# Designing an antibody Fv against ferrous iron transport protein A

This site posed a mixed chemical problem: exposed hydrophobic side chains on short strands lay beside loops rich in charged and polar groups. A binder had to cover the former while replacing the water it stripped from the latter. The target was ferrous iron transport protein A from an Ignavibacteria bacterium. Every structure and binding effect described here was predicted by computation, not measured.

Target sequence: MSLTEAYPEKKLRIVEIRSGREARRKLNAMGLHIDDFIIKLNSSKNGPVLLKNAFQDSQILAIGHNLAQKIFVEYE

Starting Fv: VH: EVQLQQSGAELVRPGALVKLSCKASGFTFTSHSMHWVKQRPEQGLEWIGWIFPEHGITIYDPRFRGKASITADTSSNTAYLQLSSLTSEDAAVYYCATAGSPYLHTLDYWGQGTTLTVSA VL: DIQMTQSPSSLFASLGGKVTITCKASQDIEKFLAWFQHKPGKGPRLLIHYASTLQPGIPSRFSGSGSGRDYSFSISNLEPEDIATYYCLQNANGRTFGGGTKLEIK

A model of the two together, with the target as the first chain:
Amino acid sequence: MSLTEAYPEKKLRIVEIRSGREARRKLNAMGLHIDDFIIKLNSSKNGPVLLKNAFQDSQILAIGHNLAQKIFVEYE
Amino acid sequence: EVQLQQSGAELVRPGALVKLSCKASGFTFTSHSMHWVKQRPEQGLEWIGWIFPEHGITIYDPRFRGKASITADTSSNTAYLQLSSLTSEDAAVYYCATAGSPYLHTLDYWGQGTTLTVSA
Amino acid sequence: DIQMTQSPSSLFASLGGKVTITCKASQDIEKFLAWFQHKPGKGPRLLIHYASTLQPGIPSRFSGSGSGRDYSFSISNLEPEDIATYYCLQNANGRTFGGGTKLEIK
């Protein structure tokens, strides 16, 4: 499912990123890669997604809605 | 059969530190967020923060940063609320709470509350 | 930071009557709003989630509605056991309680 559809406060694994080279590079610079584990923090399905790394308490990352729709996740 | 069993009432001195506990049963502790809520009669309910117990990932309301520390012990299915530098403002009933179903996105299960009294 | 403004802070009503409580969010919360009943000596009780979805076992005389930033909660056919303080809670990002509404029945 896309990251925008996922429920918050659950451990998610990034399984696919359907974006162009420039958008992928931006995500990688933010520390988001395929097979990374994250926790979505907010419930919104139509706005930005807020998340943290699931293994290390880190700063909150914000992903715009359009980009978040191209990130695919699975519940762990 | 979700249950949250909180530790007993506490009487502490100003400036001290206290650690309250909340033992969970009836669900997979590591896969659910655990929340803490403060209740004072005149100020109502105040959300403190939550923890995702696996690896201790936390979020706090800004008003409680520096005051509250939330931790969890996955071997005992217990969440903790530590309060530091206690003052009369910290005297309250403290609740732990969780969502029994992740699909609710809210707090449907609550502990019985722990009364904290701060006196000289 | 999502702020919740709950009105009124207190109510007096008659048995068998109806009351309405409102909550306004500082931003669109997409119906991620719950209503709680809180009685002294007990933990809060979840009544309604997702603005309008009644929890199992909660009487249908409790209802909720709203969208965007504006939400309301009503109790009809008031009974003595409805004496409590009621809170809204946003769960769109973190959690924020409204200031509460103390209901008295005379």

Binder residues carry H: or L: for the heavy or light chain, and target residues have no prefix. Numbering is sequential along each chain. Each candidate was built on and compared with the reference, the best design up to that point, which was initially the starting Fv.

Candidate 1. H:Tyr103Phe in CDR-H3 and L:Gly94Phe in CDR-L3 gave a poorer predicted binder. H:Tyr103 had rested against Tyr7, but the Fv now docked differently, putting H:Phe103 on Ile39 and Ala54. L:Gly94 had grazed Leu41, and its much larger replacement only brushed Ser43. Either the lost hydroxyl or the added bulk could have disfavored the original arrangement.

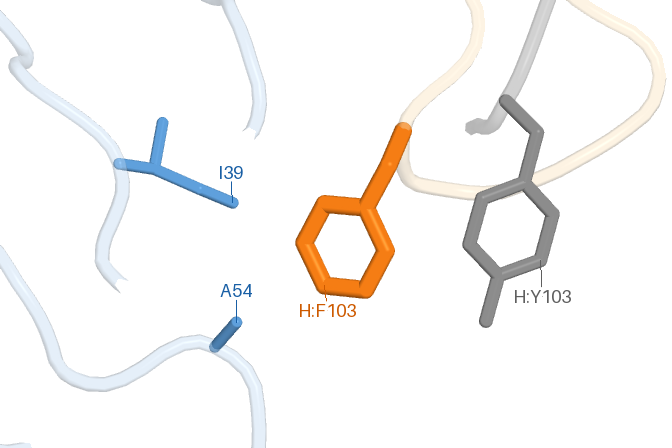
H:Tyr103Phe near Ile39 and Ala54, with the old binder laid onto the new pose; in the close-ups, old side chains are gray, new ones orange and target residues blue. Here and below, any dashes link polar atoms that lie close in one sampled model; a bond that most other predictions lack is treated as absent in the text.

Candidate 2. With L:Phe32Leu in CDR-L1 and L:Ala92Lys in CDR-L3, predicted binding was greatly reduced. Both original residues had held Ser43, the ring by packing and the alanine by a hydrogen bond between backbones. The candidate had no reliable placement on the target. Removing a flat face and adding a long, charged side chain may have spoiled the fit around this loop.

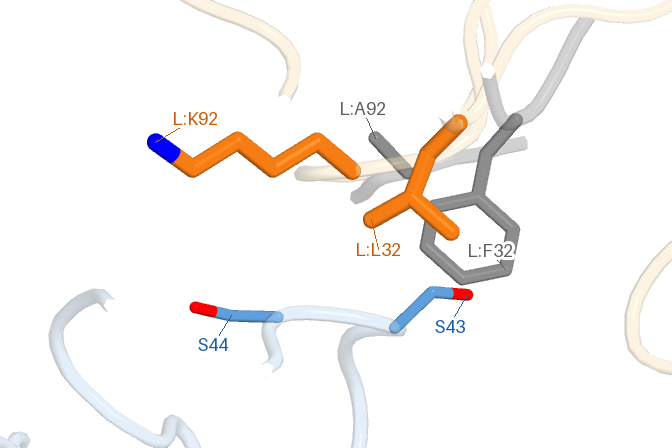
L:Ala92Lys and L:Phe32Leu beside Ser43 and Ser44.

Candidate 3. Pairing L:Phe32Leu with L:Asn93Phe in CDR-L3 also produced a much poorer predicted binder. L:Asn93 had lain against Asn42, a polar neighbor perhaps ill suited to a bulky hydrophobic ring. The complex could not be modelled with confidence. The recurring leucine cast suspicion on the loss of L:Phe32, although it was never tested alone.

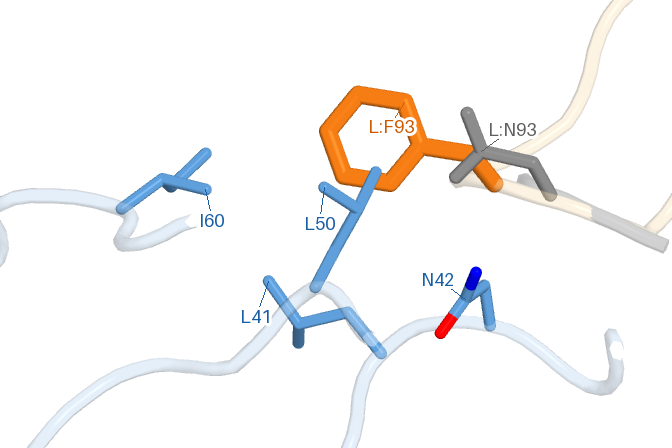
L:Asn93Phe with Leu41, Asn42, Leu50 and Ile60.

Candidate 4. H:Thr58Ala in CDR-H2 and H:His105Ser in CDR-H3 sharply reduced predicted binding. The threonine had hydrogen-bonded to Asp57 and, through its backbone, to Lys52, while the histidine had covered Tyr7 and Pro8. No dependable binding arrangement emerged. Shrinking both side chains plausibly weakened two separate parts of the interface at once.

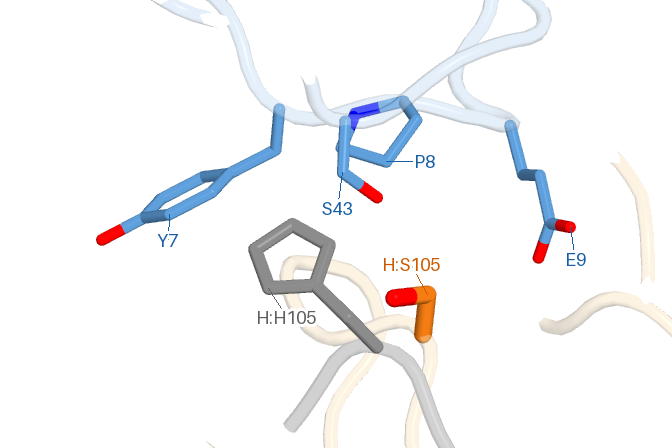
H:His105Ser with Tyr7, Pro8, Glu9 and Ser43.

Candidate 5. The candidate carrying L:Phe32Arg and, in CDR-L3, L:Asn91Pro was a far poorer predicted binder. The reference had met Ser43 with both the L:Phe32 ring and a hydrogen bond from the L:Asn91 backbone. Arginine replaced that ring with a flexible cation, and proline restricts backbone shape. Either could explain why the Fv's position became uncertain.

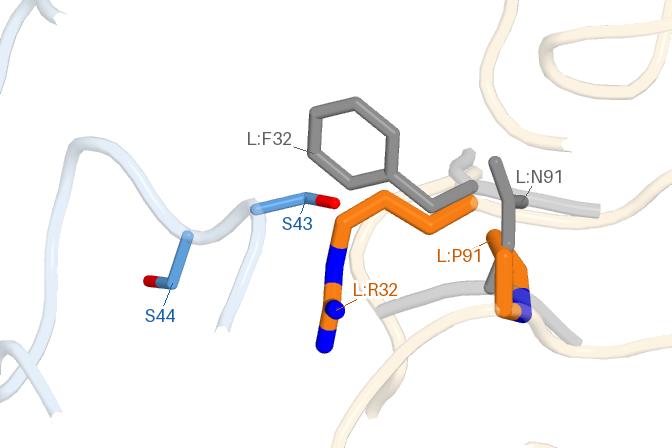
L:Phe32Arg and L:Asn91Pro near Ser43 and Ser44, with the candidate laid onto the earlier design's pose.

Candidate 6. Predicted binding was strongly reduced by H:Phe52Glu and H:Ile57Phe, both in CDR-H2. H:Phe52 had packed against Lys11 and Ile39, whereas the glutamate found no stable partner. H:Phe57 kept Ile39 and Lys52 and reached Leu41, but gave up the isoleucine's contacts with Ala54, Gln56 and Asp57. Although H:His55 gained Lys11, H:Thr58 lost both hydrogen bonds and H:Ser33 no longer packed against Glu9. The loop apparently sat less well on the hydrophobic strand surface.

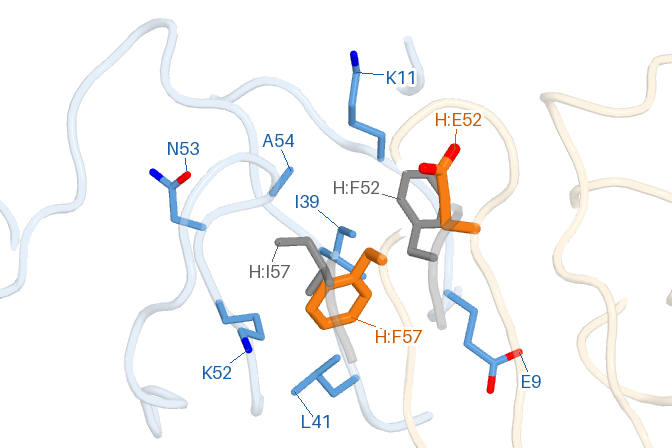
H:Ile57Phe and H:Phe52Glu among Glu9, Lys11, Ile39, Leu41, Lys52, Asn53 and Ala54.

Candidate 7. H:Ser33Asp in CDR-H1 with L:Glu30Ile in CDR-L1 made a poorer predicted binder. The serine had hydrogen-bonded to Glu9, and aspartate put a probably repulsive negative charge beside it. Isoleucine could not reproduce the hydrogen bonds from L:Glu30 to Ser44 and the Lys45 backbone. It lay instead against Tyr7 and Tyr75, with the Fv in a different orientation.

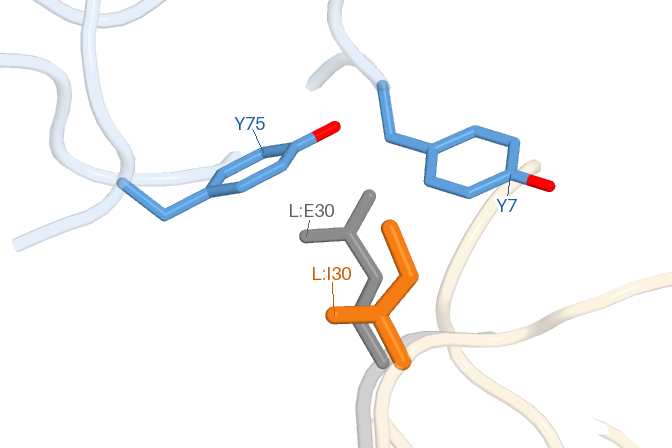
L:Glu30Ile near Tyr7 and Tyr75, with the old binder laid onto the new pose.

Candidate 8. After L:Ala92Gly and L:Arg95Ala in CDR-L3, predicted binding was much reduced. The backbone bond to Ser43 and the arginine's salt bridge to Glu9 both disappeared, and neither new residue held the target. As the Fv shifted, H:Phe52 gained Glu9 and H:Ile57 gained Leu41, but H:Ser33 and H:His35 lost contacts with Glu9, and H:Trp50 left Leu41. The arginine may have anchored the network around Glu9, though glycine's flexibility could also have contributed.

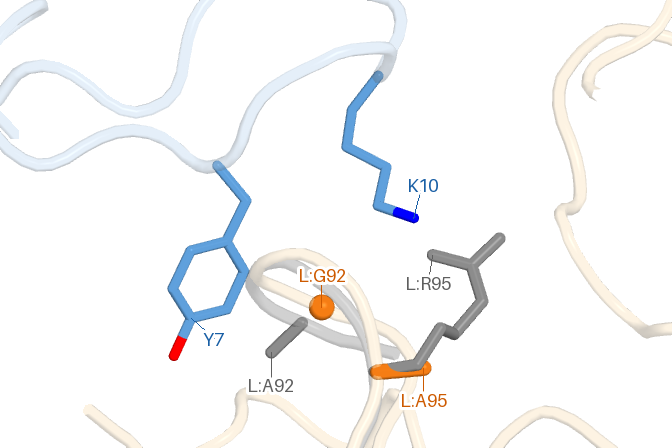
L:Ala92Gly and L:Arg95Ala with Tyr7 and Lys10, the old binder laid onto the new pose.

Candidate 9. Combining H:Ile59Pro in CDR-H2 with L:Asn91Lys yielded a far poorer predicted binder. H:Ile59 had nestled against Leu41, Lys52 and Ile60, a largely hydrophobic surface suited to its branched side chain. Proline may have covered less of it and distorted the backbone, while lysine added charge where L:Asn91 had bonded to Ser43. The docking was too uncertain to assign new contacts.

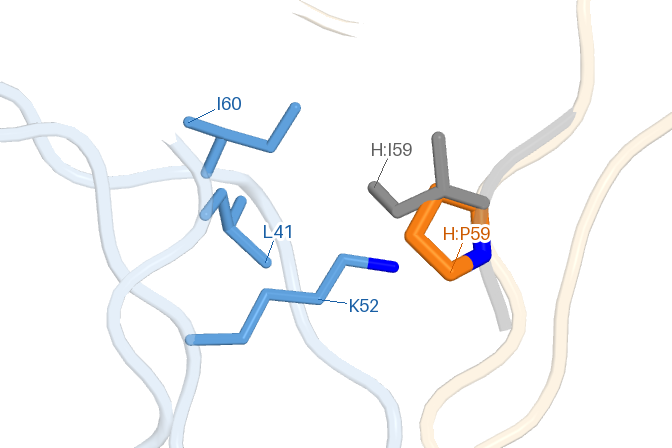
H:Ile59Pro near Leu41, Lys52 and Ile60, with the candidate laid onto the earlier design's pose.

Candidate 10. With H:Gly56Gln in CDR-H2 and H:Leu104Pro in CDR-H3, predicted binding was improved. Position H:56 only skimmed Asp57 before and after, and H:104 had no lasting target contact in either form. Elsewhere, L:Glu30 gained packing against Asn46. These contacts explain little, although proline might have stiffened CDR-H3 in a useful shape. This candidate became the reference.

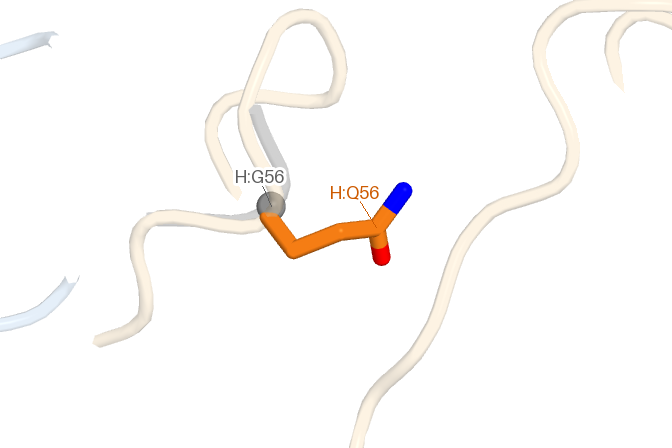
H:Gly56Gln, with no target residue close enough to be drawn.

Candidate 11. H:Ser31Gln in CDR-H1 and H:Pro102Asp in CDR-H3 gave a better predicted binder. Glutamine, like the serine before it, just reached Lys10. The proline's faint contact with Tyr7 vanished, aspartate made no persistent replacement, and H:His105 lost its packing on Pro8. The contacts did not account for the gain. Both changes were carried into the new reference.

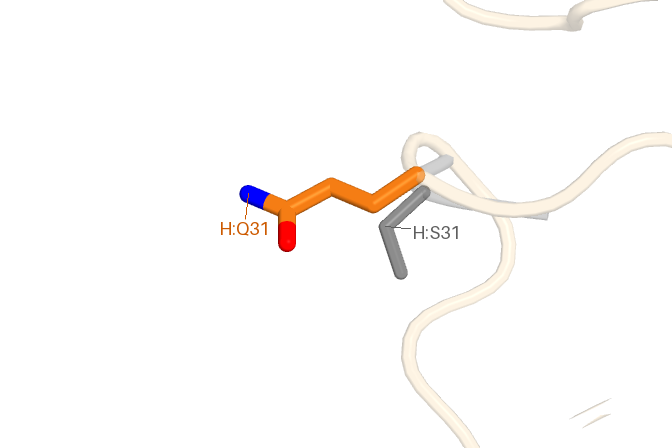
H:Ser31Gln, with no target residue near enough to appear.

Candidate 12. L:Ala92Met together with L:Arg95Gln left predicted binding greatly reduced. No trustworthy complex was obtained. Neutral glutamine could not replace the salt bridge to Glu9, and methionine added bulk where the backbone had bonded to Ser43. The result echoed candidate 8, but the same two positions had changed together, so their effects remained entangled.

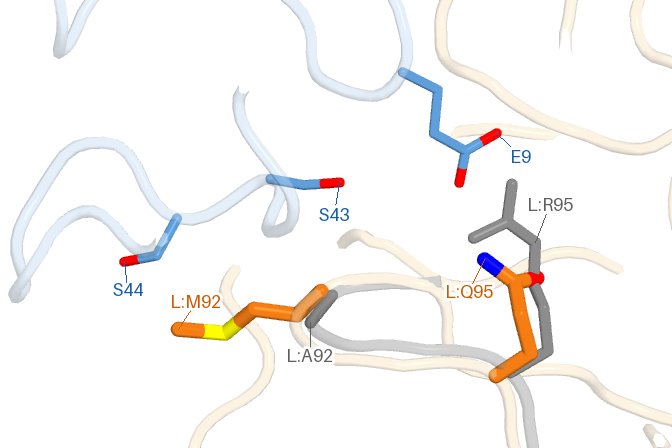
L:Ala92Met and L:Arg95Gln near Glu9, Ser43 and Ser44, with the candidate laid onto the earlier design's pose.

Candidate 13. The changes H:Ser33Thr and, in CDR-H2, H:His55Phe improved predicted binding. The histidine had touched Ala54 and the target's Phe55, whereas the new ring spread across Lys11, Phe37, Ile39 and Ala54. H:Thr33 still packed against Glu9 but lacked the serine's hydrogen bond. H:Trp50 gained a hydrogen bond to Glu9 as H:His35 lost one, and H:Tyr103 picked up Pro8. The H:Ile57 contact with Gln56 and the H:Thr58 bond to Asp57 were lost. Wider hydrophobic coverage is a plausible explanation, though neither change was isolated. This became the reference.

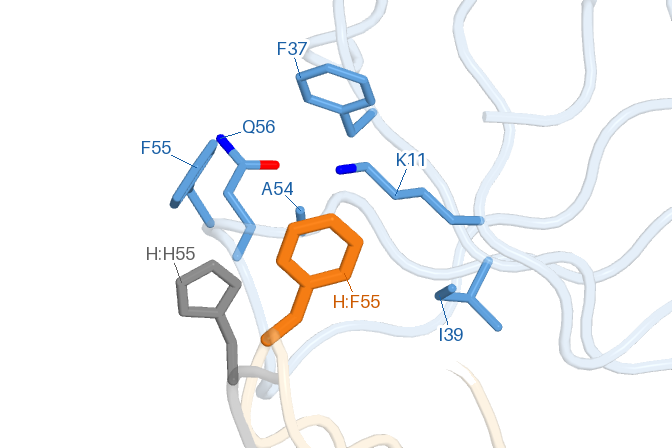
H:His55Phe among the target's Lys11, Phe37, Ile39, Ala54, Phe55 and Gln56.

Candidate 14. With H:Ser101Thr in CDR-H3 and L:Phe32Tyr, predicted binding was essentially unchanged. Tyrosine preserved the packing against Ser43, suggesting that an aromatic ring suited this spot with or without a hydroxyl. Position H:101 lost its marginal contact with Lys10, and H:Tyr103 slipped off Pro8. The reference was kept.

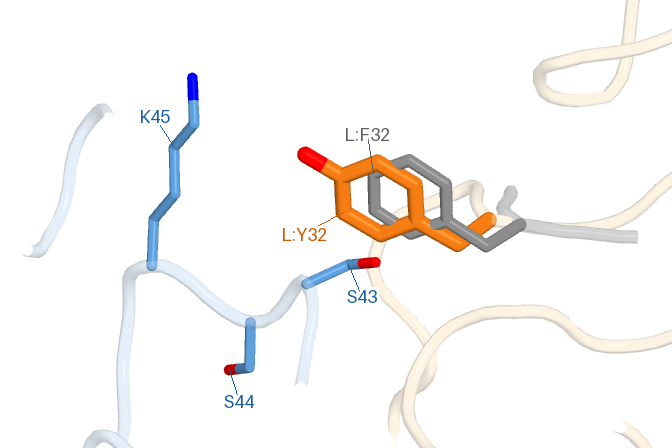
L:Phe32Tyr beside Ser43, Ser44 and Lys45.

Candidate 15. H:Phe52Glu combined with L:Phe32Tyr was a much poorer predicted binder. Yet the glutamate still packed against Lys11 and Ile39 and added a salt bridge to Lys11. The tyrosine kept its packing and hydrogen-bonded to the Ser43 backbone, and the H:Thr30 backbone bonded to Lys11. Since the tyrosine was tolerated in candidate 14 and the glutamate also appeared in candidate 6, H:Phe52Glu was the likelier cause. Stripping water from a carboxylate beside Ile39 may have cost more than the new bonds repaid.

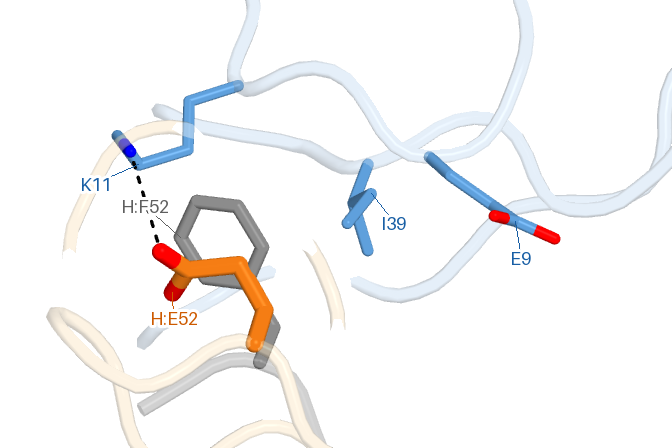
H:Phe52Glu with Glu9, Lys11 and Ile39.

The best design overall was candidate 13, a far better predicted binder than the starting Fv, with a confidently modelled interface. It carried H:Ser31Gln, H:Ser33Thr, H:His55Phe, H:Gly56Gln, H:Pro102Asp and H:Leu104Pro.

Final Fv: VH: EVQLQQSGAELVRPGALVKLSCKASGFTFTQHTMHWVKQRPEQGLEWIGWIFPEFQITIYDPRFRGKASITADTSSNTAYLQLSSLTSEDAAVYYCATAGSDYPHTLDYWGQGTTLTVSA VL: DIQMTQSPSSLFASLGGKVTITCKASQDIEKFLAWFQHKPGKGPRLLIHYASTLQPGIPSRFSGSGSGRDYSFSISNLEPEDIATYYCLQNANGRTFGGGTKLEIK

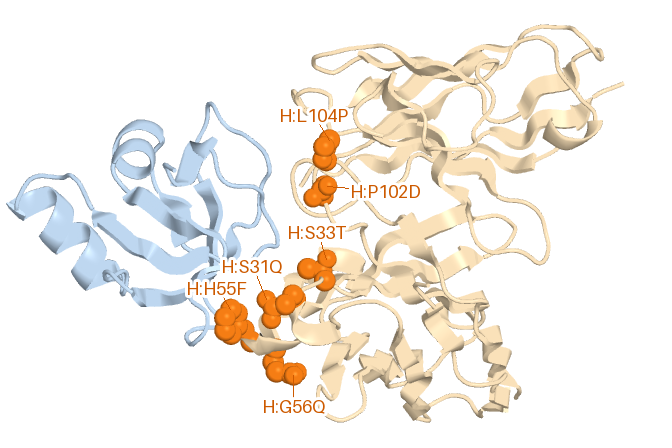
The whole final complex, with the target pale blue, the binder pale orange and side chains that differ from the start as orange spheres.

Although the changes always came in pairs, the predictions favored a consistent pattern. The strand surface around Phe37, Ile39 and Leu41 suited hydrophobic cover from CDR-H2: aromatic rings at H:50, H:52 and H:55, and branched aliphatic side chains at H:57 and H:59. Alongside them, H:Glu54 paired with Lys11 and the H:Thr58 backbone bonded to Lys52. Glu9 was best met by a positive charge at L:95, a hydrogen-bond donor such as H:Trp50, and a small neutral residue at H:33. H:Tyr103 covered Tyr7 and Pro8. The loop around Ser43 suited an aromatic ring at L:32, alanine at L:92 with its backbone bonds intact, and polar side chains at L:30 and L:93.

The predictions disfavored designs that placed an acid at H:33 or H:52, removed L:Arg95 or the ring at L:32, added bulk across L:91 to L:94, or put proline at H:59 or L:91. They also favored some changes at the margins of the interface, for reasons that the contacts did not reveal.